Researcher: The target is the bacterial transcriptional repressor SdpR: MNEVFKALSDPTRRRIIQLLGHGERTAGELAASFDMTKPSMSHHFAVLKEAGLIVSRREGQQIFYALNTTVMEDVLARIWDLFGGAESKGRSDT

The starting binder is a nanobody: QVQLVESGGGLVQAGGSLRLSCAASGIIDSFAFMAWYRQDPGKQRALVARIFKNGRTDYDDSVKGRFTISRDNAKNTVHLQMNSLKPEDTAVYYCNAYYLHEFTGYWGQGTQVTVSS

Predicted starting complex, target first:
């Protein structure tokens, strides 16, 4: 879990996760979304892969990234449980 | 925008059953999970049951064997079958869904469940 929190501590990596929530993306598509070079983005991809949050496949000259959906579901549920539904007014206020 | 609509609450005698339903509308193909929470007066909402997109479920220990969460694959609907109800199950029950795209959970308006002794 510490590796996951470290991976998600960076706003760029959180945005990568959000984009991949809509479906698979190429490395080029992701880099273009952040106005970053491919080498700069490769570090972020490596950190996310090492944490188990994304997977990759090569097709020809392109690399495609996708969420590891099972891992992401567990992570999101644990984060939600830790913060008691951060989006909600989980406390009873009068 | 995501909207959650609960139904099926009401008054029931101890030992009885209720079936809660929660229908989600809007963009919903990215939900990580849907869940039922309960809230007692003056307390924080507590998890009752959760169902993940892949069908895995989690239950609070106090309801295991009595409550069953399920998902209707053809509809964006989750159900909570509540059997062997006890007066202690009396609470407001809330539907919850977590939407990955915004890292945001959504709540329904709540439905009252009252179990009379």

Where does it sit?

Modeller: Mostly on helices. Its Phe33, Tyr98 and Trp107 gather around the target's Trp80, its Arg50 and Arg56 pair with the target's Asp81 and Asp74, and CDR3 reaches the target's Ile17 and Gln18. Numbering is sequential along each chain, not an antibody scheme. Nothing here has been made or measured; all structures and outcomes are computed.

Researcher: Each trial swaps binder residues in the template, the best design so far. Is Gly105→Asn worse at binding?

Modeller: Yes, it is predicted to be worse. This CDR3 glycine grazes the target's Trp80, and with asparagine no reliable pose emerges. There may be little room for a side chain.

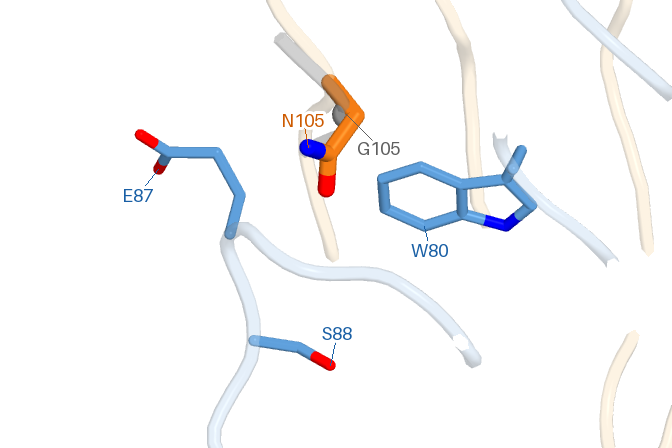
Gly105→Asn laid onto the template's pose near the target's Trp80, Glu87 and Ser88, with the old residue gray, the new orange and the target's blue. Here and below, any dashes link polar atoms that lie close in one sampled model; the text goes by what most predictions agree on, which may be fewer bonds.

Researcher: Estimate whether Arg56→Tyr improves, impairs or maintains binding.

Modeller: It likely impairs it severely. This CDR2 arginine forms a salt bridge with the target's Asp74, which neutral tyrosine cannot replace, and the variant's placement is uncertain.

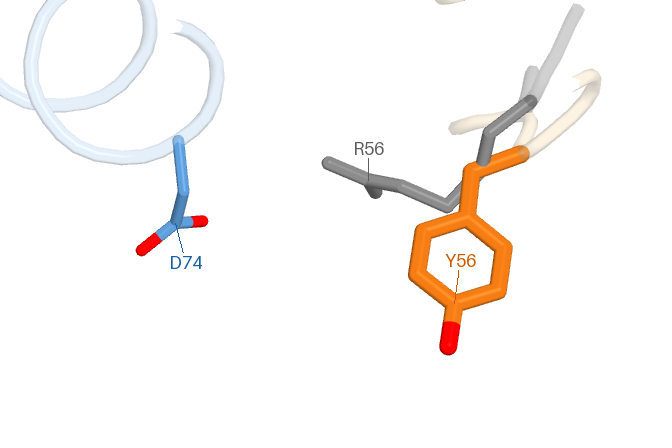
Arg56→Tyr beside the target's Asp74.

Researcher: True or false: Ala32→Leu would boost affinity.

Modeller: True, predicted affinity goes up, and this becomes the template. In CDR1, alanine touches only the target's Leu76; leucine also reaches Glu73, probably filling spare space. The binder's Tyr37 and Asn54 gain hydrogen bonds to the target's Asp81 and Glu73, respectively.

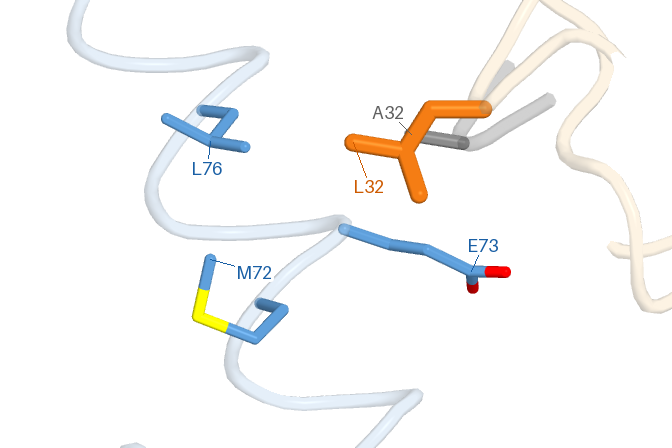
Ala32→Leu with the target's Met72, Glu73 and Leu76.

Researcher: Does His101→Asp compromise binding?

Modeller: No, it's a predicted improvement, and we keep it. This CDR3 position retains its backbone hydrogen bond to the target's Gln18 and adds a bond to His22, a plausible partner for a carboxylate. Elsewhere, the binder's Arg56 gains a salt bridge to the target's Glu73, while its Tyr37 loses a hydrogen bond to Trp80.

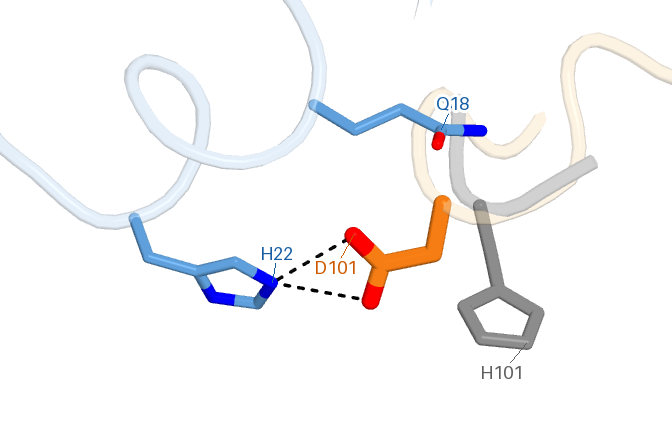
His101→Asp with the target's Gln18 and His22.

Researcher: Is Leu100→Phe worse than the template?

Modeller: Yes, far worse in the prediction. This CDR3 leucine rests against the target's Ile17 and makes a backbone hydrogen bond to Gln18. Phenylalanine yields no dependable pose, perhaps because its rigid ring is too bulky here.

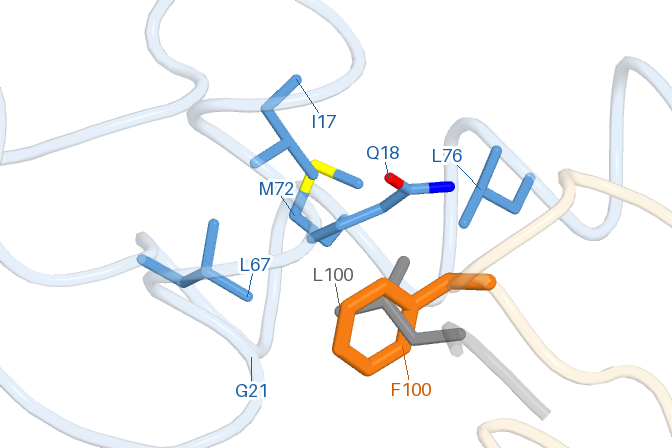
Leu100→Phe among the target's Ile17, Gln18, Gly21, Leu67, Met72 and Leu76.

Researcher: What is your estimate for Arg50→Ser, Tyr98→Arg and Gly105→Ala together?

Modeller: They likely impair binding greatly, leaving no credible pose. Serine cannot reproduce Arg50's salt bridge to the target's Asp81, arginine replaces a ring lying against the target's Leu76 and Trp80, and alanine adds bulk near Trp80. No single swap can be blamed.

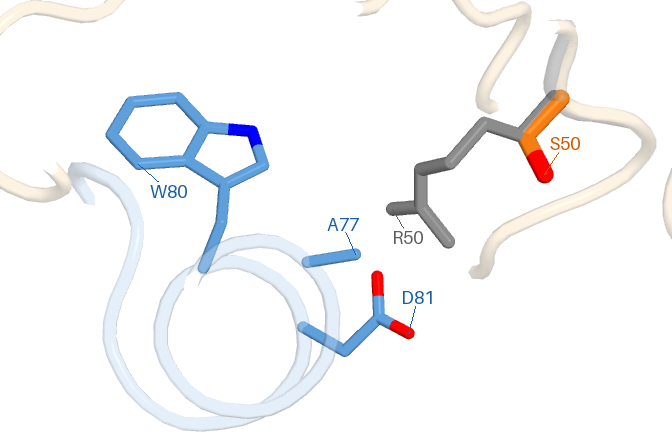
Arg50→Ser laid onto the template's pose near the target's Ala77, Trp80 and Asp81.

Researcher: True or false: Phe33→Trp would raise affinity.

Modeller: True, computed affinity rises, and the template takes it on. In the previous template, this CDR1 ring contacts the target's Ala77 and Trp80; the larger indole covers Leu76 too. The extra nonpolar contact seems to outweigh a lost hydrogen bond from the binder's Asn96 to Trp80.

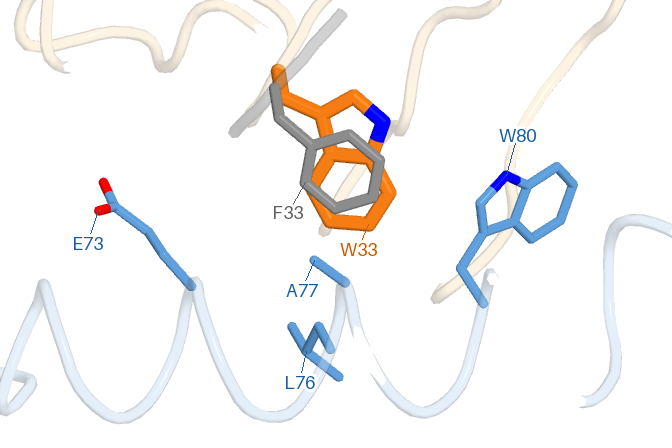
Phe33→Trp with the target's Glu73, Leu76, Ala77 and Trp80.

Researcher: Does Thr104→Gly compromise binding?

Modeller: Yes, the prediction says it does. Neither residue holds a steady target contact, yet the binder's Tyr37, Arg50 and Asn96 each lose one, and its Arg45 comes near the target's like-charged Arg91. Glycine may loosen CDR3.

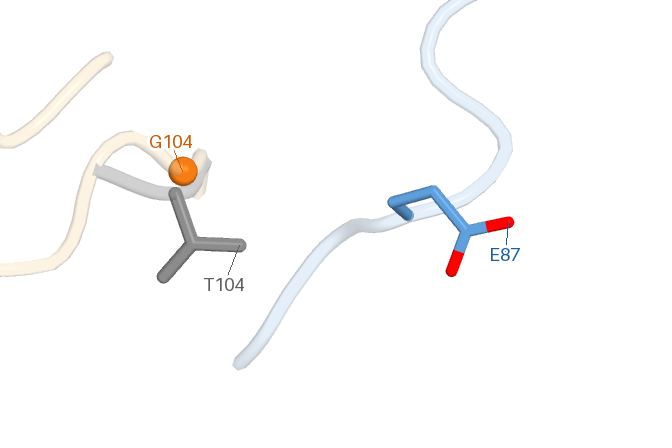
Thr104→Gly near the target's Glu87.

Researcher: Is Phe52→Ile worse at binding?

Modeller: Yes, it is expected to be much worse. This CDR2 ring lies against the target's Glu73, and the isoleucine variant cannot be placed with confidence. A branched side chain may be a poor substitute for that flat face.

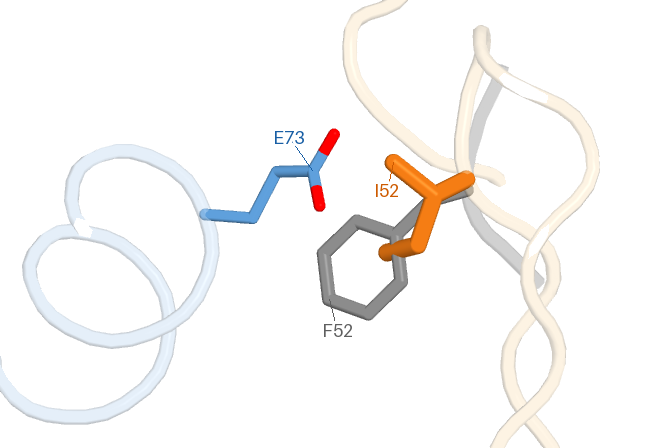
Phe52→Ile beside the target's Glu73.

Researcher: Estimate the effect of Asp29→Ser.

Modeller: It likely maintains binding, so the template stays. This CDR1 aspartate only brushes the target's His22, and serine has no lasting contact, so little seems at stake. The binder's Trp107 gains a contact with the target's Gly85, without evident benefit.

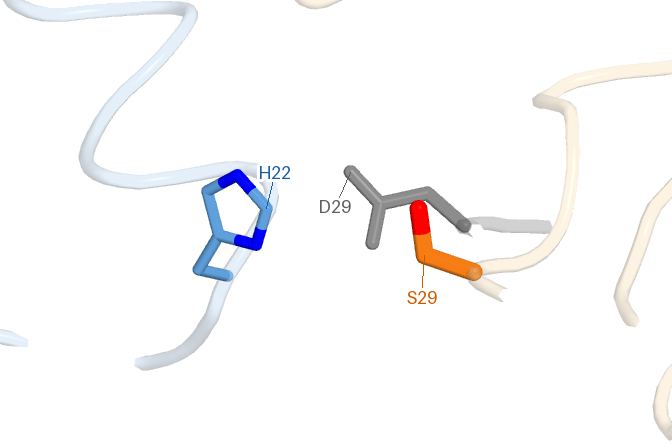
Asp29→Ser near the target's His22.

Researcher: True or false: Ser30→Asp, Trp33→Phe and Thr104→Gly together would boost affinity.

Modeller: False; predicted affinity drops sharply, and the pose is unresolved. Ser30 has no steady target contact to lose. The other swaps shrink the ring over the target's Leu76, Ala77 and Trp80 and repeat an unfavorable glycine. Both may contribute, but aspartate's share is unknown.

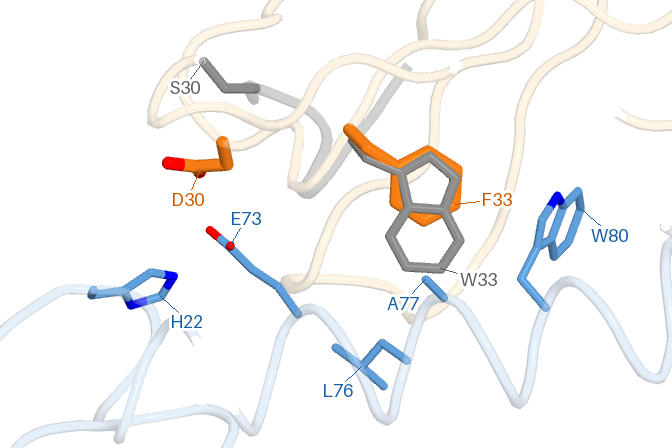
Trp33→Phe and Ser30→Asp with the target's His22, Glu73, Leu76, Ala77 and Trp80.

Researcher: Does Asp101→Lys compromise binding?

Modeller: Yes, heavily, as modelled. Lysine still bonds to the target's Gln18 and His22, but the pose shifts. The binder's Arg50 loses its packing on the target's Ala77, and its Leu100 loses the bond to Gln18, though its Trp107 reaches the target's Arg91. A long, positive side chain apparently fits poorly here.

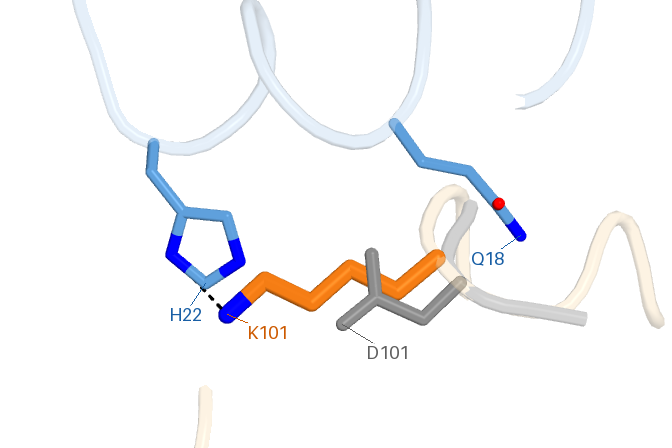
Asp101→Lys with the target's Gln18 and His22.

Researcher: Is the reversion Asp101→His worse than the template?

Modeller: Yes, it is predicted to be worse. Histidine bonds to the target's Gln18 and touches Gly21 and His22, but lacks the hydrogen bond to His22. The same Arg50 and Leu100 contacts disappear. Since lysine keeps the His22 bond and still fares badly, aspartate's size or charge probably matters beyond that bond.

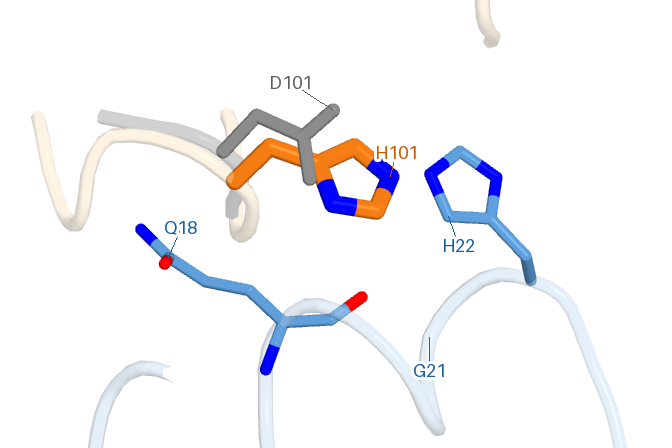
Asp101→His with the target's Gln18, Gly21 and His22.

Researcher: Would Gly105→Tyr improve, impair or maintain binding?

Modeller: It likely impairs it greatly. Tyrosine presses against the target's Trp80, which glycine only skims, but the binder's Leu32, Tyr37 and Arg50 lose contacts with the target's Glu73, Asp81 and Ala77, respectively. As with asparagine, added bulk may disturb the wider fit.

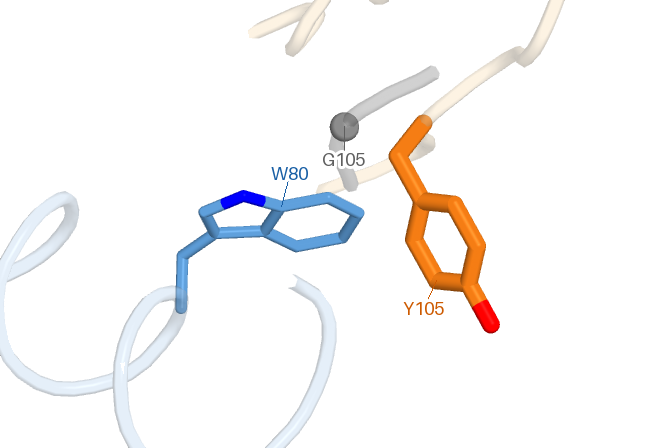
Gly105→Tyr beside the target's Trp80.

Researcher: True or false: Arg50→Tyr, Arg56→Gly and Tyr98→Phe together would boost affinity.

Modeller: False; computed affinity falls steeply, with no trustworthy pose. Removing both arginines forfeits salt bridges to the target's Glu73, Asp74 and Asp81. That is a plausible cause, though the loss of Tyr98's hydroxyl cannot be judged separately.

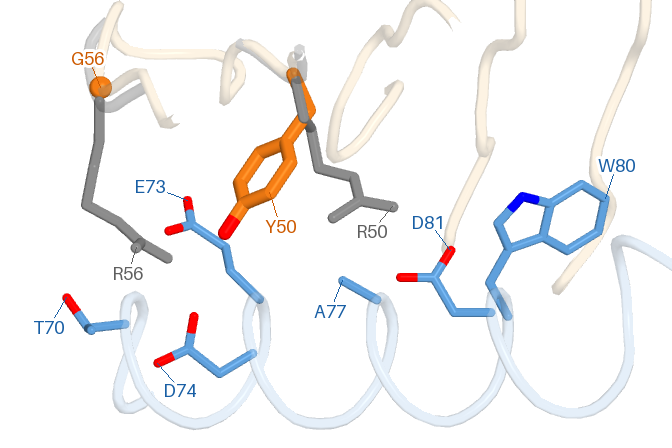
Arg50→Tyr and Arg56→Gly laid onto the template's pose near the target's Thr70, Glu73, Asp74, Ala77, Trp80 and Asp81.

Researcher: Do Asn54→Ser, Asp58→Lys and Tyr99→Ile together compromise binding?

Modeller: No, they're a predicted improvement, and all three carry forward. In CDR2, Asn54 by now only grazes the target's Thr69 and Glu73, whereas serine hydrogen-bonds to Glu73 through both backbone and side chain. Positions 58 and 99 have no steady target contact before or after. Serine offers the most visible explanation, but no variant isolates it.

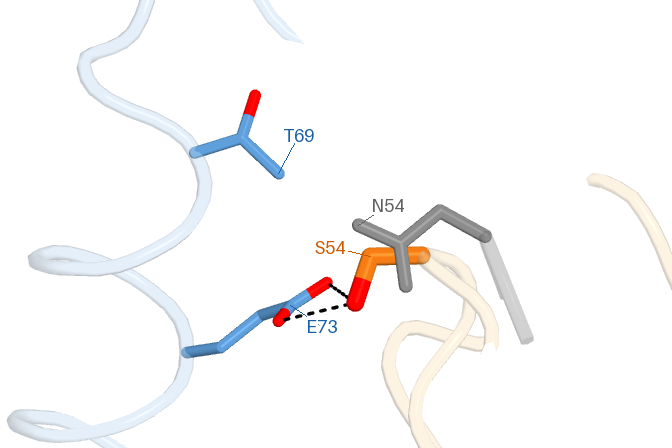
Asn54→Ser with the target's Thr69 and Glu73.

Researcher: Which design is best overall?

Modeller: That last one, carrying Ala32→Leu, Phe33→Trp, Asn54→Ser, Asp58→Lys, Tyr99→Ile and His101→Asp. It is predicted to bind far better than the start, with a confidently modelled interface: QVQLVESGGGLVQAGGSLRLSCAASGIIDSFLWMAWYRQDPGKQRALVARIFKSGRTKYDDSVKGRFTISRDNAKNTVHLQMNSLKPEDTAVYYCNAYILDEFTGYWGQGTQVTVSS

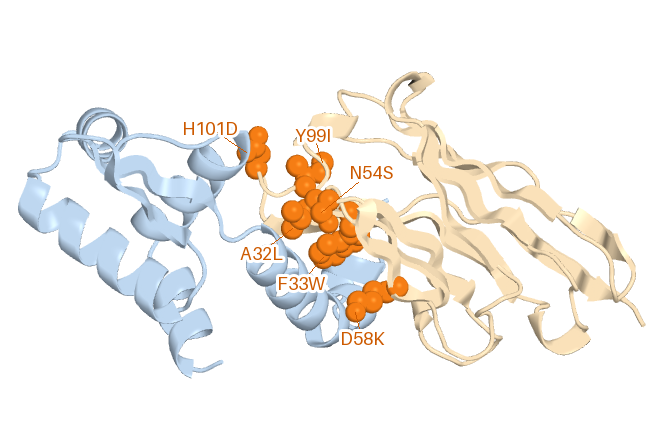
The final complex, with the target pale blue, the binder pale orange and side chains that differ from the start as orange spheres.

Researcher: What does this target want from a binder?

Modeller: The predictions favor generous nonpolar cover over its Leu76, Ala77 and Trp80, supplied by the binder's Leu32, Trp33, Tyr98 and Trp107. Its acidic Glu73, Asp74 and Asp81 suit arginines at binder positions 50 and 56, supported by Phe52's ring and hydrogen bonds from Tyr37 and Ser54. Around the target's Ile17, Gln18 and His22, they favor leucine at 100 and a short, acidic aspartate at 101, alongside the untested Phe103.

They argue against removing those arginines or the ring at 52, putting phenylalanine at 100, lysine or histidine at 101, or glycine at 104, and enlarging Gly105. A new contact seems to help only when the rest of the interface stays seated.